Fitting a minibinder to an arginine repressor

The surface this binder covers on the arginine repressor from Bacillota runs from a set of short strands across neighbouring helices and loops, mixing hydrophobic side chains with charged ones. The binder is a helical protein of 93 residues. Every structure and outcome here is computed, and none comes from a binding measurement.

Target sequence: MKAKRHDMISKLIASENVETQEELAGKLREQGFSVTQATVSRDIKELRLIKVLTPEGRYRYATVEKAEADLQERFIRMFSNCVLSVTSAGNLIVIKTIAGSANAAAEAVDTLKWPDILGSIAGDNTIFIAVRDAKSVGDIIKKFQKMLK

Starting binder sequence: MSEKEVKRDMKTMIKLVKDIKNSIGFESKLLNELIKLLKKAYDKATQKIIRKALKVARKIKKSDLYSYEHKIVIRKIILGLDFILLDMIKAAQ

Structure prediction before any mutation:
Amino acid sequence: MKAKRHDMISKLIASENVETQEELAGKLREQGFSVTQATVSRDIKELRLIKVLTPEGRYRYATVEKAEADLQERFIRMFSNCVLSVTSAGNLIVIKTIAGSANAAAEAVDTLKWPDILGSIAGDNTIFIAVRDAKSVGDIIKKFQKMLK
Amino acid sequence: MSEKEVKRDMKTMIKLVKDIKNSIGFESKLLNELIKLLKKAYDKATQKIIRKALKVARKIKKSDLYSYEHKIVIRKIILGLDFILLDMIKAAQ
């Protein structure tokens, strides 16, 4: 059954470094699934699996969800490298950055998907962030300050 | 970053963009332009070239023509270019 095969694929790529489609097919056969390369190729597309590069320089399969989480962590590091200060005025958070780097920091903010942040605009060294509720601004600033450490 | 590390990163980015180009069923001027700029950056990285590559990559990210999975790869490229640019800015101070 396709659903059981997809569940096994998810378990395999979460627990092991599966580098190639051929390797995935082999591991599925070890688990008792009768699969062709074409079947596994369709499964990869349907499950939205992508190859990601490990720190050791090898590819492995990962879900879009895991790749997104890894990107978020890296964008947080970018934010901390760019940002000089975080202040506010009412519902507006004002972030100052190293000159030329505001767009990089703003991309990090957009990746966070915090529900109280309505949006942001970046110039060269400044980001304006629109916040839904002024009462949330203090807590949001604290979150940004933690990212800077 | 050393010049060697920048060249390695550019080579990786070029491969990733070519993979996207080969997986889509249409010709993309934006992907072609991004590859061209990354190759120029491979030969000699400058802030000007990196900023141009970022502008093109951000257009690809915002376009509806590319899958979410392709856009994850594009966002990785943007991040890498952002770090290279930041390093260049800091080194120039």

At the start, the binder's fourth helix supplies most of the contacts, reaching from target Arg48 and Val64 past Met78 to Gly100. Each new design mutates the working design, meaning the best binder so far, and is compared with it.

What verdict would you give M13A with D82Y for binding the target?

Result: Favourable; predicted binding goes up. Binder Asp82 lies against target Met78 and Ala104, and tyrosine keeps both while reaching Asn103 and Glu107. Binder Ile78 also meets target Glu107, though binder Leu86 leaves target Ile98. A neutral ring plausibly suits this spot better than an acid near a glutamate. Binder position 13 has no steady contact before or after, but its share cannot be separated. Both mutations enter the working design.

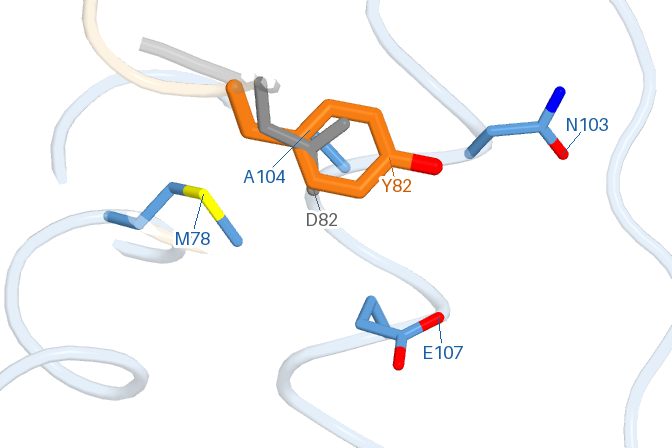
D82Y with target Met78, Asn103, Ala104 and Glu107, showing the old side chain in gray, the new in orange and target residues in blue. Each close-up shows one of several predicted models, with close polar atoms joined by dashes; only those that persist from model to model count as bonds in the text.

Is binding impaired by T12V with D19V?

Result: Yes, severely, in the prediction. On the binder's first helix, Thr12 rests on target Leu53 and Asp19 hydrogen-bonds to target Tyr59. Neither valine holds a steady contact, and binder Ile78 loses target Glu107. Valine has no polar group to offer and is a mediocre helix former, but either mutation could be responsible. The pair is dropped.

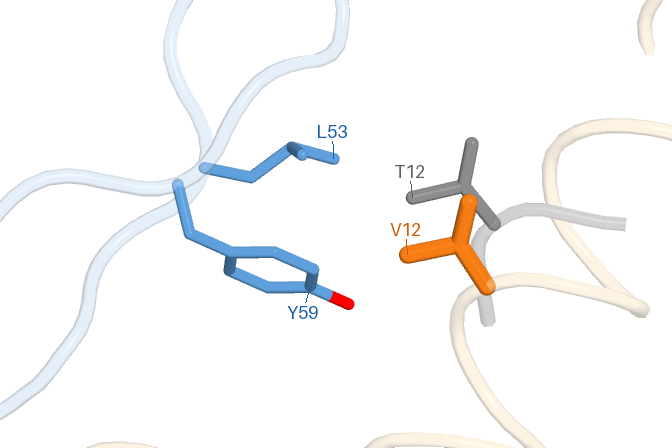
T12V with target Leu53 and Tyr59.

In what direction, if any, would R8H move binding?

Result: No direction; predicted binding stays about where it is. Arg8, on the binder's first helix, has no steady partner, while histidine hydrogen-bonds to the backbone of target Pro55. The added bond brings no clear benefit, and arginine stays.

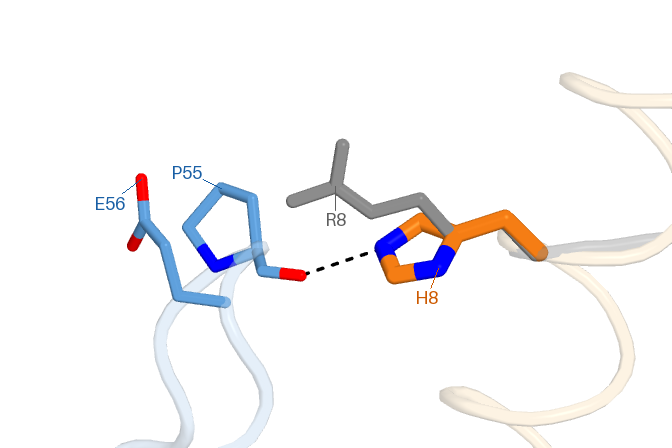
R8H beside target Pro55 and Glu56.

How does the design with K15A and Y82I stack up against the working design?

Result: Far behind it on predicted binding. Binder residue 15 trades target Tyr59 for Ile50. At binder position 82, isoleucine keeps target Ala104 and Glu107 and adds Ala108, but gives up Met78 and Asn103. The whole binder shifts, breaking its Arg75 salt bridge to target Glu68 and its Asp19 bond to target Tyr59. Losing the ring's reach may contribute, though the mutations are not tested apart here. Neither is kept.

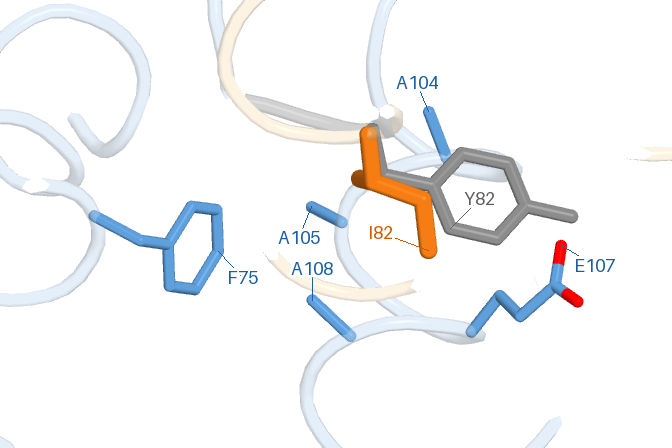
Y82I with target Phe75, Ala104, Ala105, Glu107 and Ala108, the old binder laid onto the new pose.

What verdict would you give R51S?

Result: Unfavourable; predicted binding falls sharply. Arginine and serine alike only graze target Gly100 from the binder's third helix, so local contacts do not explain the drop. Elsewhere, binder Arg58 gains target Asn103 and Ala106, while binder Tyr82 loses target Asn103 and Glu107 and binder Asp19 loses target Tyr59. The effect may be indirect. Arginine stays.

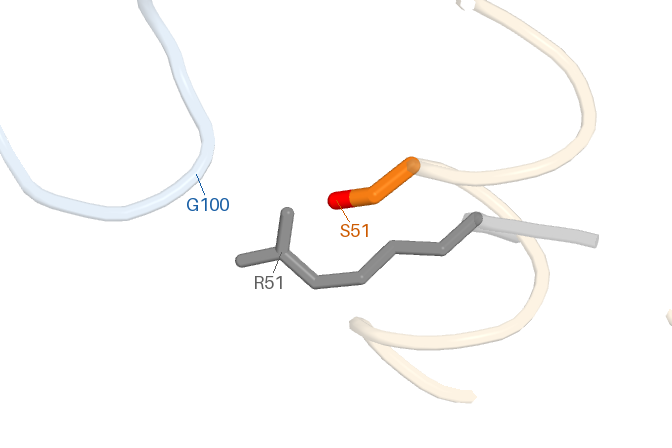
R51S near target Gly100.

Is binding impaired by K15L?

Result: No, it is predicted to be preserved. Binder Lys15 leans on target Tyr59, which leucine only brushes. Neither close packing nor a positive charge seems essential at this first-helix position. The working design is unchanged.

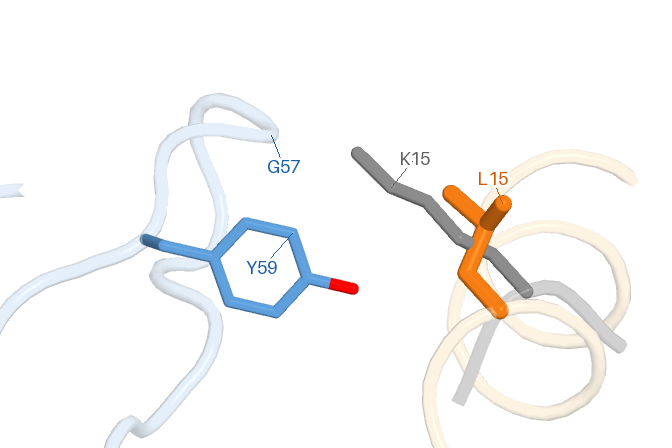
K15L with target Gly57 and Tyr59.

In what direction, if any, would R51K move binding?

Result: Neither way to any clear degree, as computed. Lysine loses even the faint contact of binder Arg51 with target Gly100. Since lysine is tolerated and serine is not, length or positive charge may matter more than that contact. The mutation is not adopted.

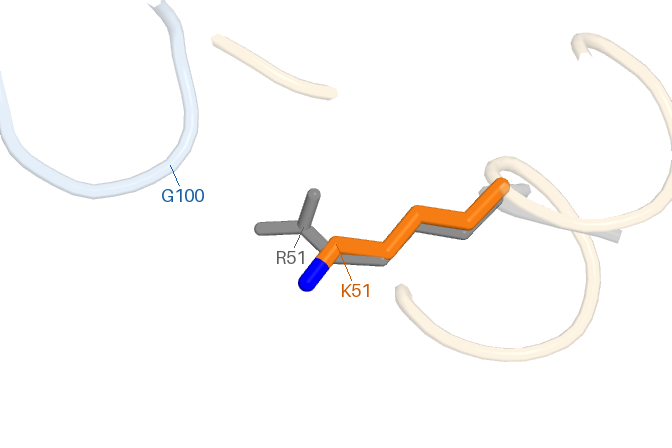
R51K near target Gly100.

How does the F83D design compare with the working design?

Result: Roughly level on predicted binding. Phe83, on the binder's fourth helix, sits against target Met78. Aspartate only skims target Arg74 and Met78, while binder Leu86 gains target Ser101. The ring appears dispensable, but the swap offers no gain and is set aside.

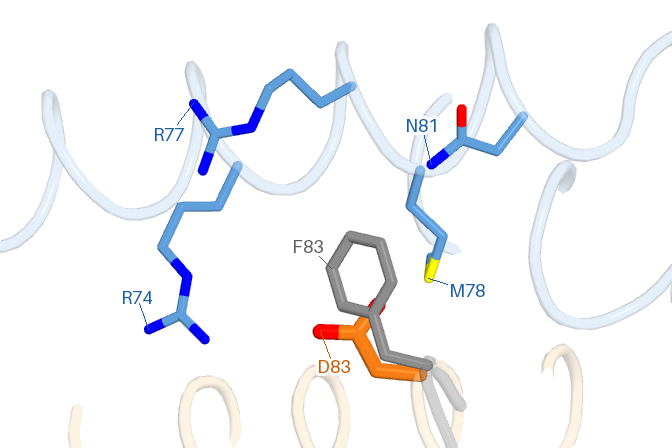
F83D with target Arg74, Arg77, Met78 and Asn81.

What verdict would you give L79N?

Result: Unfavourable; predicted binding goes down a long way. Leu79, midway along the binder's fourth helix, nestles among target Arg74, Phe75 and Met78. With asparagine the binder cannot be placed reliably, so its new contacts are unknown. A polar amide probably sheds water here without finding good hydrogen-bond partners in return. Leucine stays.

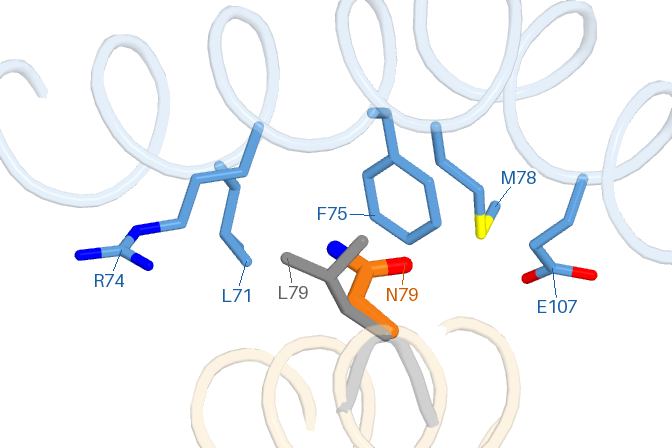
L79N laid onto the earlier design's pose, with target Leu71, Arg74, Phe75, Met78 and Glu107.

Is binding impaired by K76S?

Result: Not at all; it is predicted to be enhanced. Lys76, on the binder's fourth helix, hardly reaches target Leu71. Serine fits against target Val52 and Leu53 and hydrogen-bonds to the Leu53 backbone. Binder Arg8 and Thr12 gain bonds to the backbones of target Glu56 and Gly57, respectively. Removing a charge beside this hydrophobic strand may let both helices settle. Binder Asp19 loses its bond to target Tyr59, which therefore seems dispensable. K76S joins the working design.

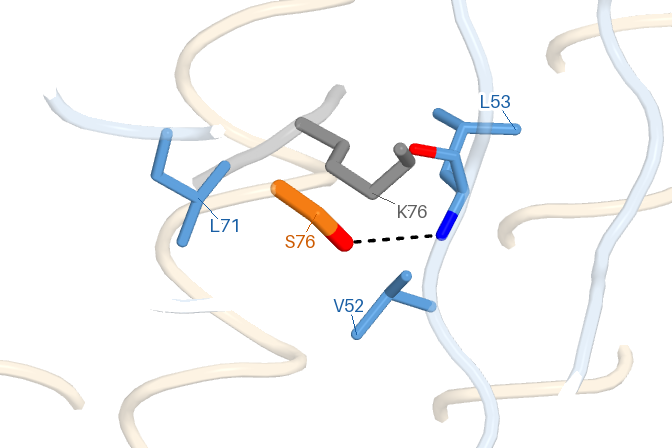
K76S with target Val52, Leu53 and Leu71.

In what direction, if any, would F83L move binding?

Result: Upward, according to the prediction. Leucine keeps the phenylalanine's contact with target Met78, and binder Leu86, a turn away, gains target Met78, Ser101 and Ala104. A hydrogen bond from binder Arg51 to the target Gly100 backbone is lost. Leucine may give its neighbour room while retaining the hydrophobic packing that aspartate gives up. F83L is carried forward.

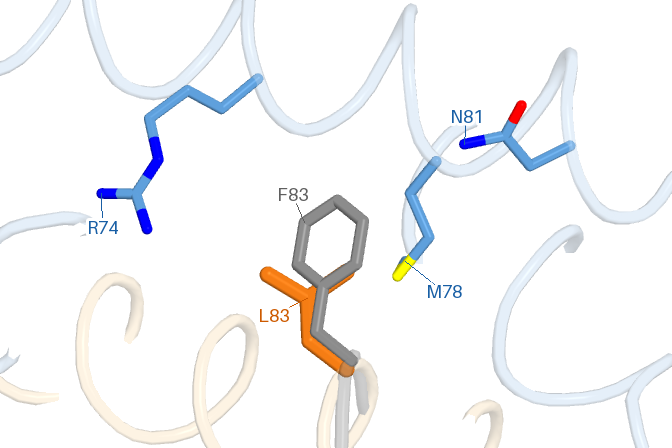
F83L with target Arg74, Met78 and Asn81.

How does the L65D design stack up against the working design?

Result: About even on modelled binding. Position 65 lies in a binder loop, where neither residue steadily touches the target. Binder Arg51 regains its bond to target Gly100 without evident benefit. Leucine stays.

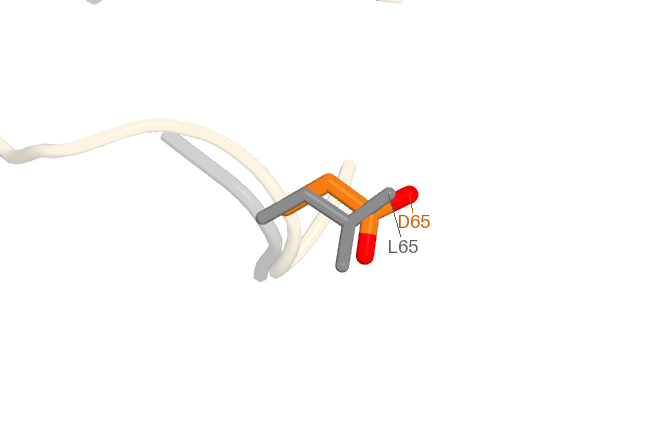
L65D, with no target residue close enough to be drawn.

What verdict would you give D9S with K40Q?

Result: Neutral; predicted binding is essentially flat. Binder Asp9 grazes target Leu53, Glu56 and Gly57, and serine grazes only Leu53 and Gly57. Position 40, on the binder's second helix, has no steady contact either way. Binder Arg51 bonds to target Gly100, but binder Arg8 comes near the like charge of target Arg58, so small effects may cancel. Neither mutation is kept.

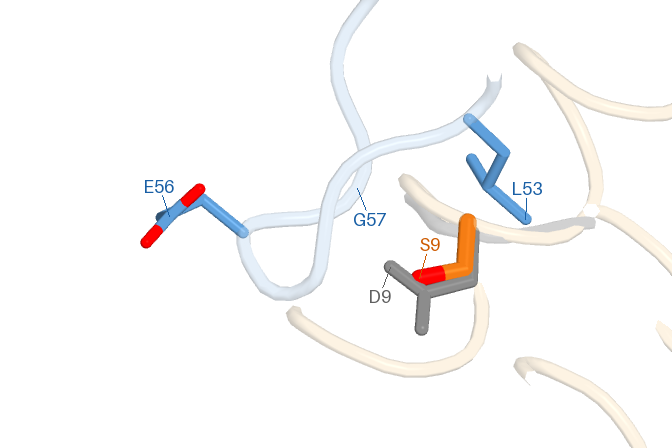
D9S with target Leu53, Glu56 and Gly57.

Is binding impaired by K62N?

Result: No, it is expected to hold. Neither lysine nor asparagine has a steady target partner at this site on the binder's third helix, which fits the lack of effect. The working design stands.

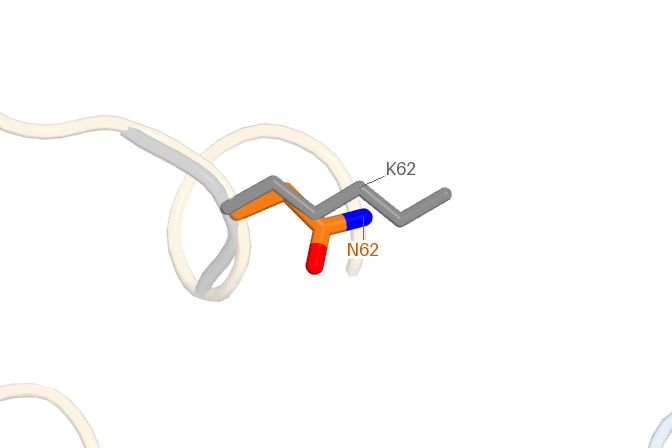
K62N, with no target residue near enough to show.

In what direction, if any, would S76Y with L79V move binding?

Result: No clear direction; predicted binding stays put. Binder Tyr76 keeps target Val52 and Leu53 but loses serine's backbone bond. It also reaches target Leu71 and Arg74 and hydrogen-bonds to Asp70 and the Ala67 backbone. Binder Val79 retains target Arg74, Phe75 and Met78. However, binder Leu16 loses target Val52, and binder Leu86 loses target Met78 and Ser101. A large side chain evidently fits at 76, though gains and losses may offset each other. The pair is not adopted.

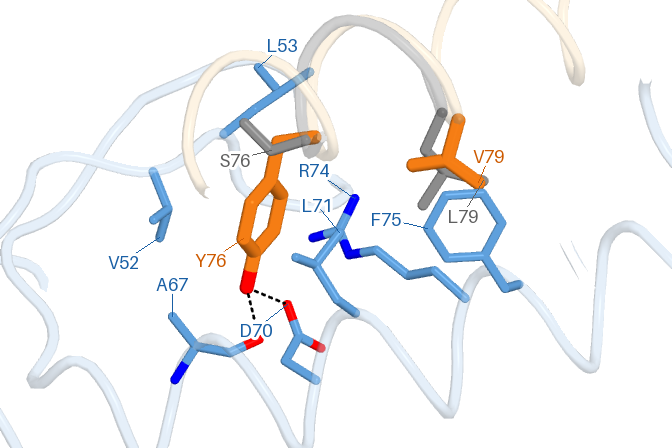
S76Y and L79V with target Val52, Leu53, Ala67, Asp70, Leu71, Arg74 and Phe75.

How does the G80S design compare with the working design?

Result: Roughly level on computed binding. Glycine and serine both make only glancing contact with target Leu53 from the binder's fourth helix, and the hydroxyl finds no new target partner. Glycine stays.

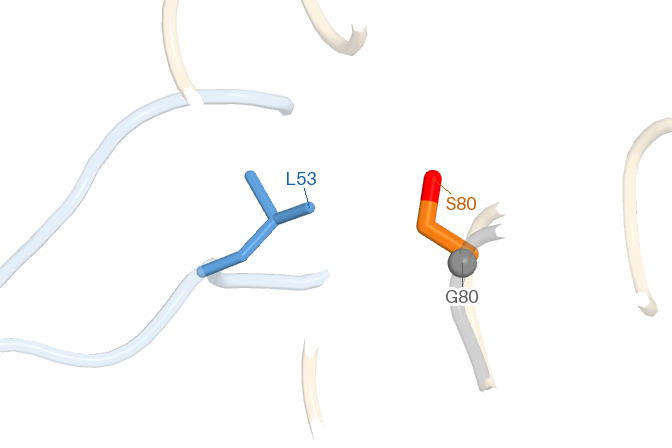
G80S beside target Leu53.

The best design overall carries M13A, K76S, D82Y and F83L. It is predicted to bind far better than the starting binder, with a confidently modelled interface.

Final binder sequence: MSEKEVKRDMKTAIKLVKDIKNSIGFESKLLNELIKLLKKAYDKATQKIIRKALKVARKIKKSDLYSYEHKIVIRSIILGLYLILLDMIKAAQ

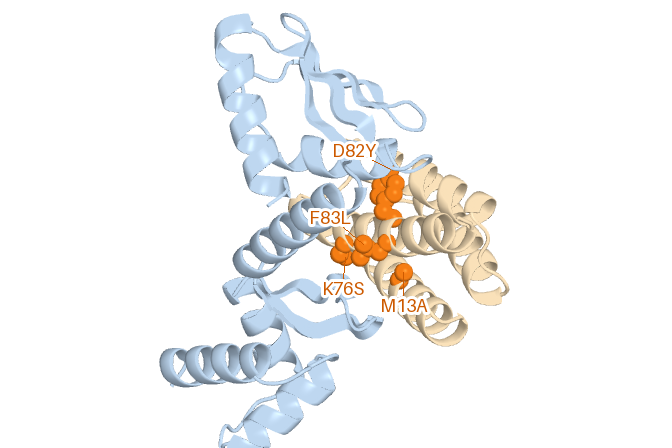
The whole final complex, with the target pale blue, the binder pale orange and the side chains that differ from the start as orange spheres.

The predictions favour a fourth helix that covers target Met78 and its neighbours with hydrophobic side chains. In the binder, that means leucine at 79 (valine passes alongside S76Y), leucines at 83 and 86, and probably tyrosine at 82, reaching target Asn103 and Glu107. At binder position 76 they favour an uncharged hydrogen-bond donor such as serine beside the target strand.

Around this core, binder Tyr68 and Ile72 cover target Val64, and binder Lys61, Glu69 and Arg75 pair with target Glu107, Arg48 and Glu68, respectively, although none of these is tested by mutation. The binder's first helix holds the target's strands and their connecting loop through its own Arg8, Thr12, Lys15 and Leu16.

In the binder, the predictions argue against a polar amide at 79, against serine in place of a long basic residue at 51, and against the pairs T12V with D19V and K15A with Y82I. The substitutions tried at 9, 40, 62, 65 and 80 make little difference. The designs they favour add contacts along the fourth helix while neighbouring residues also gain a hold on the target.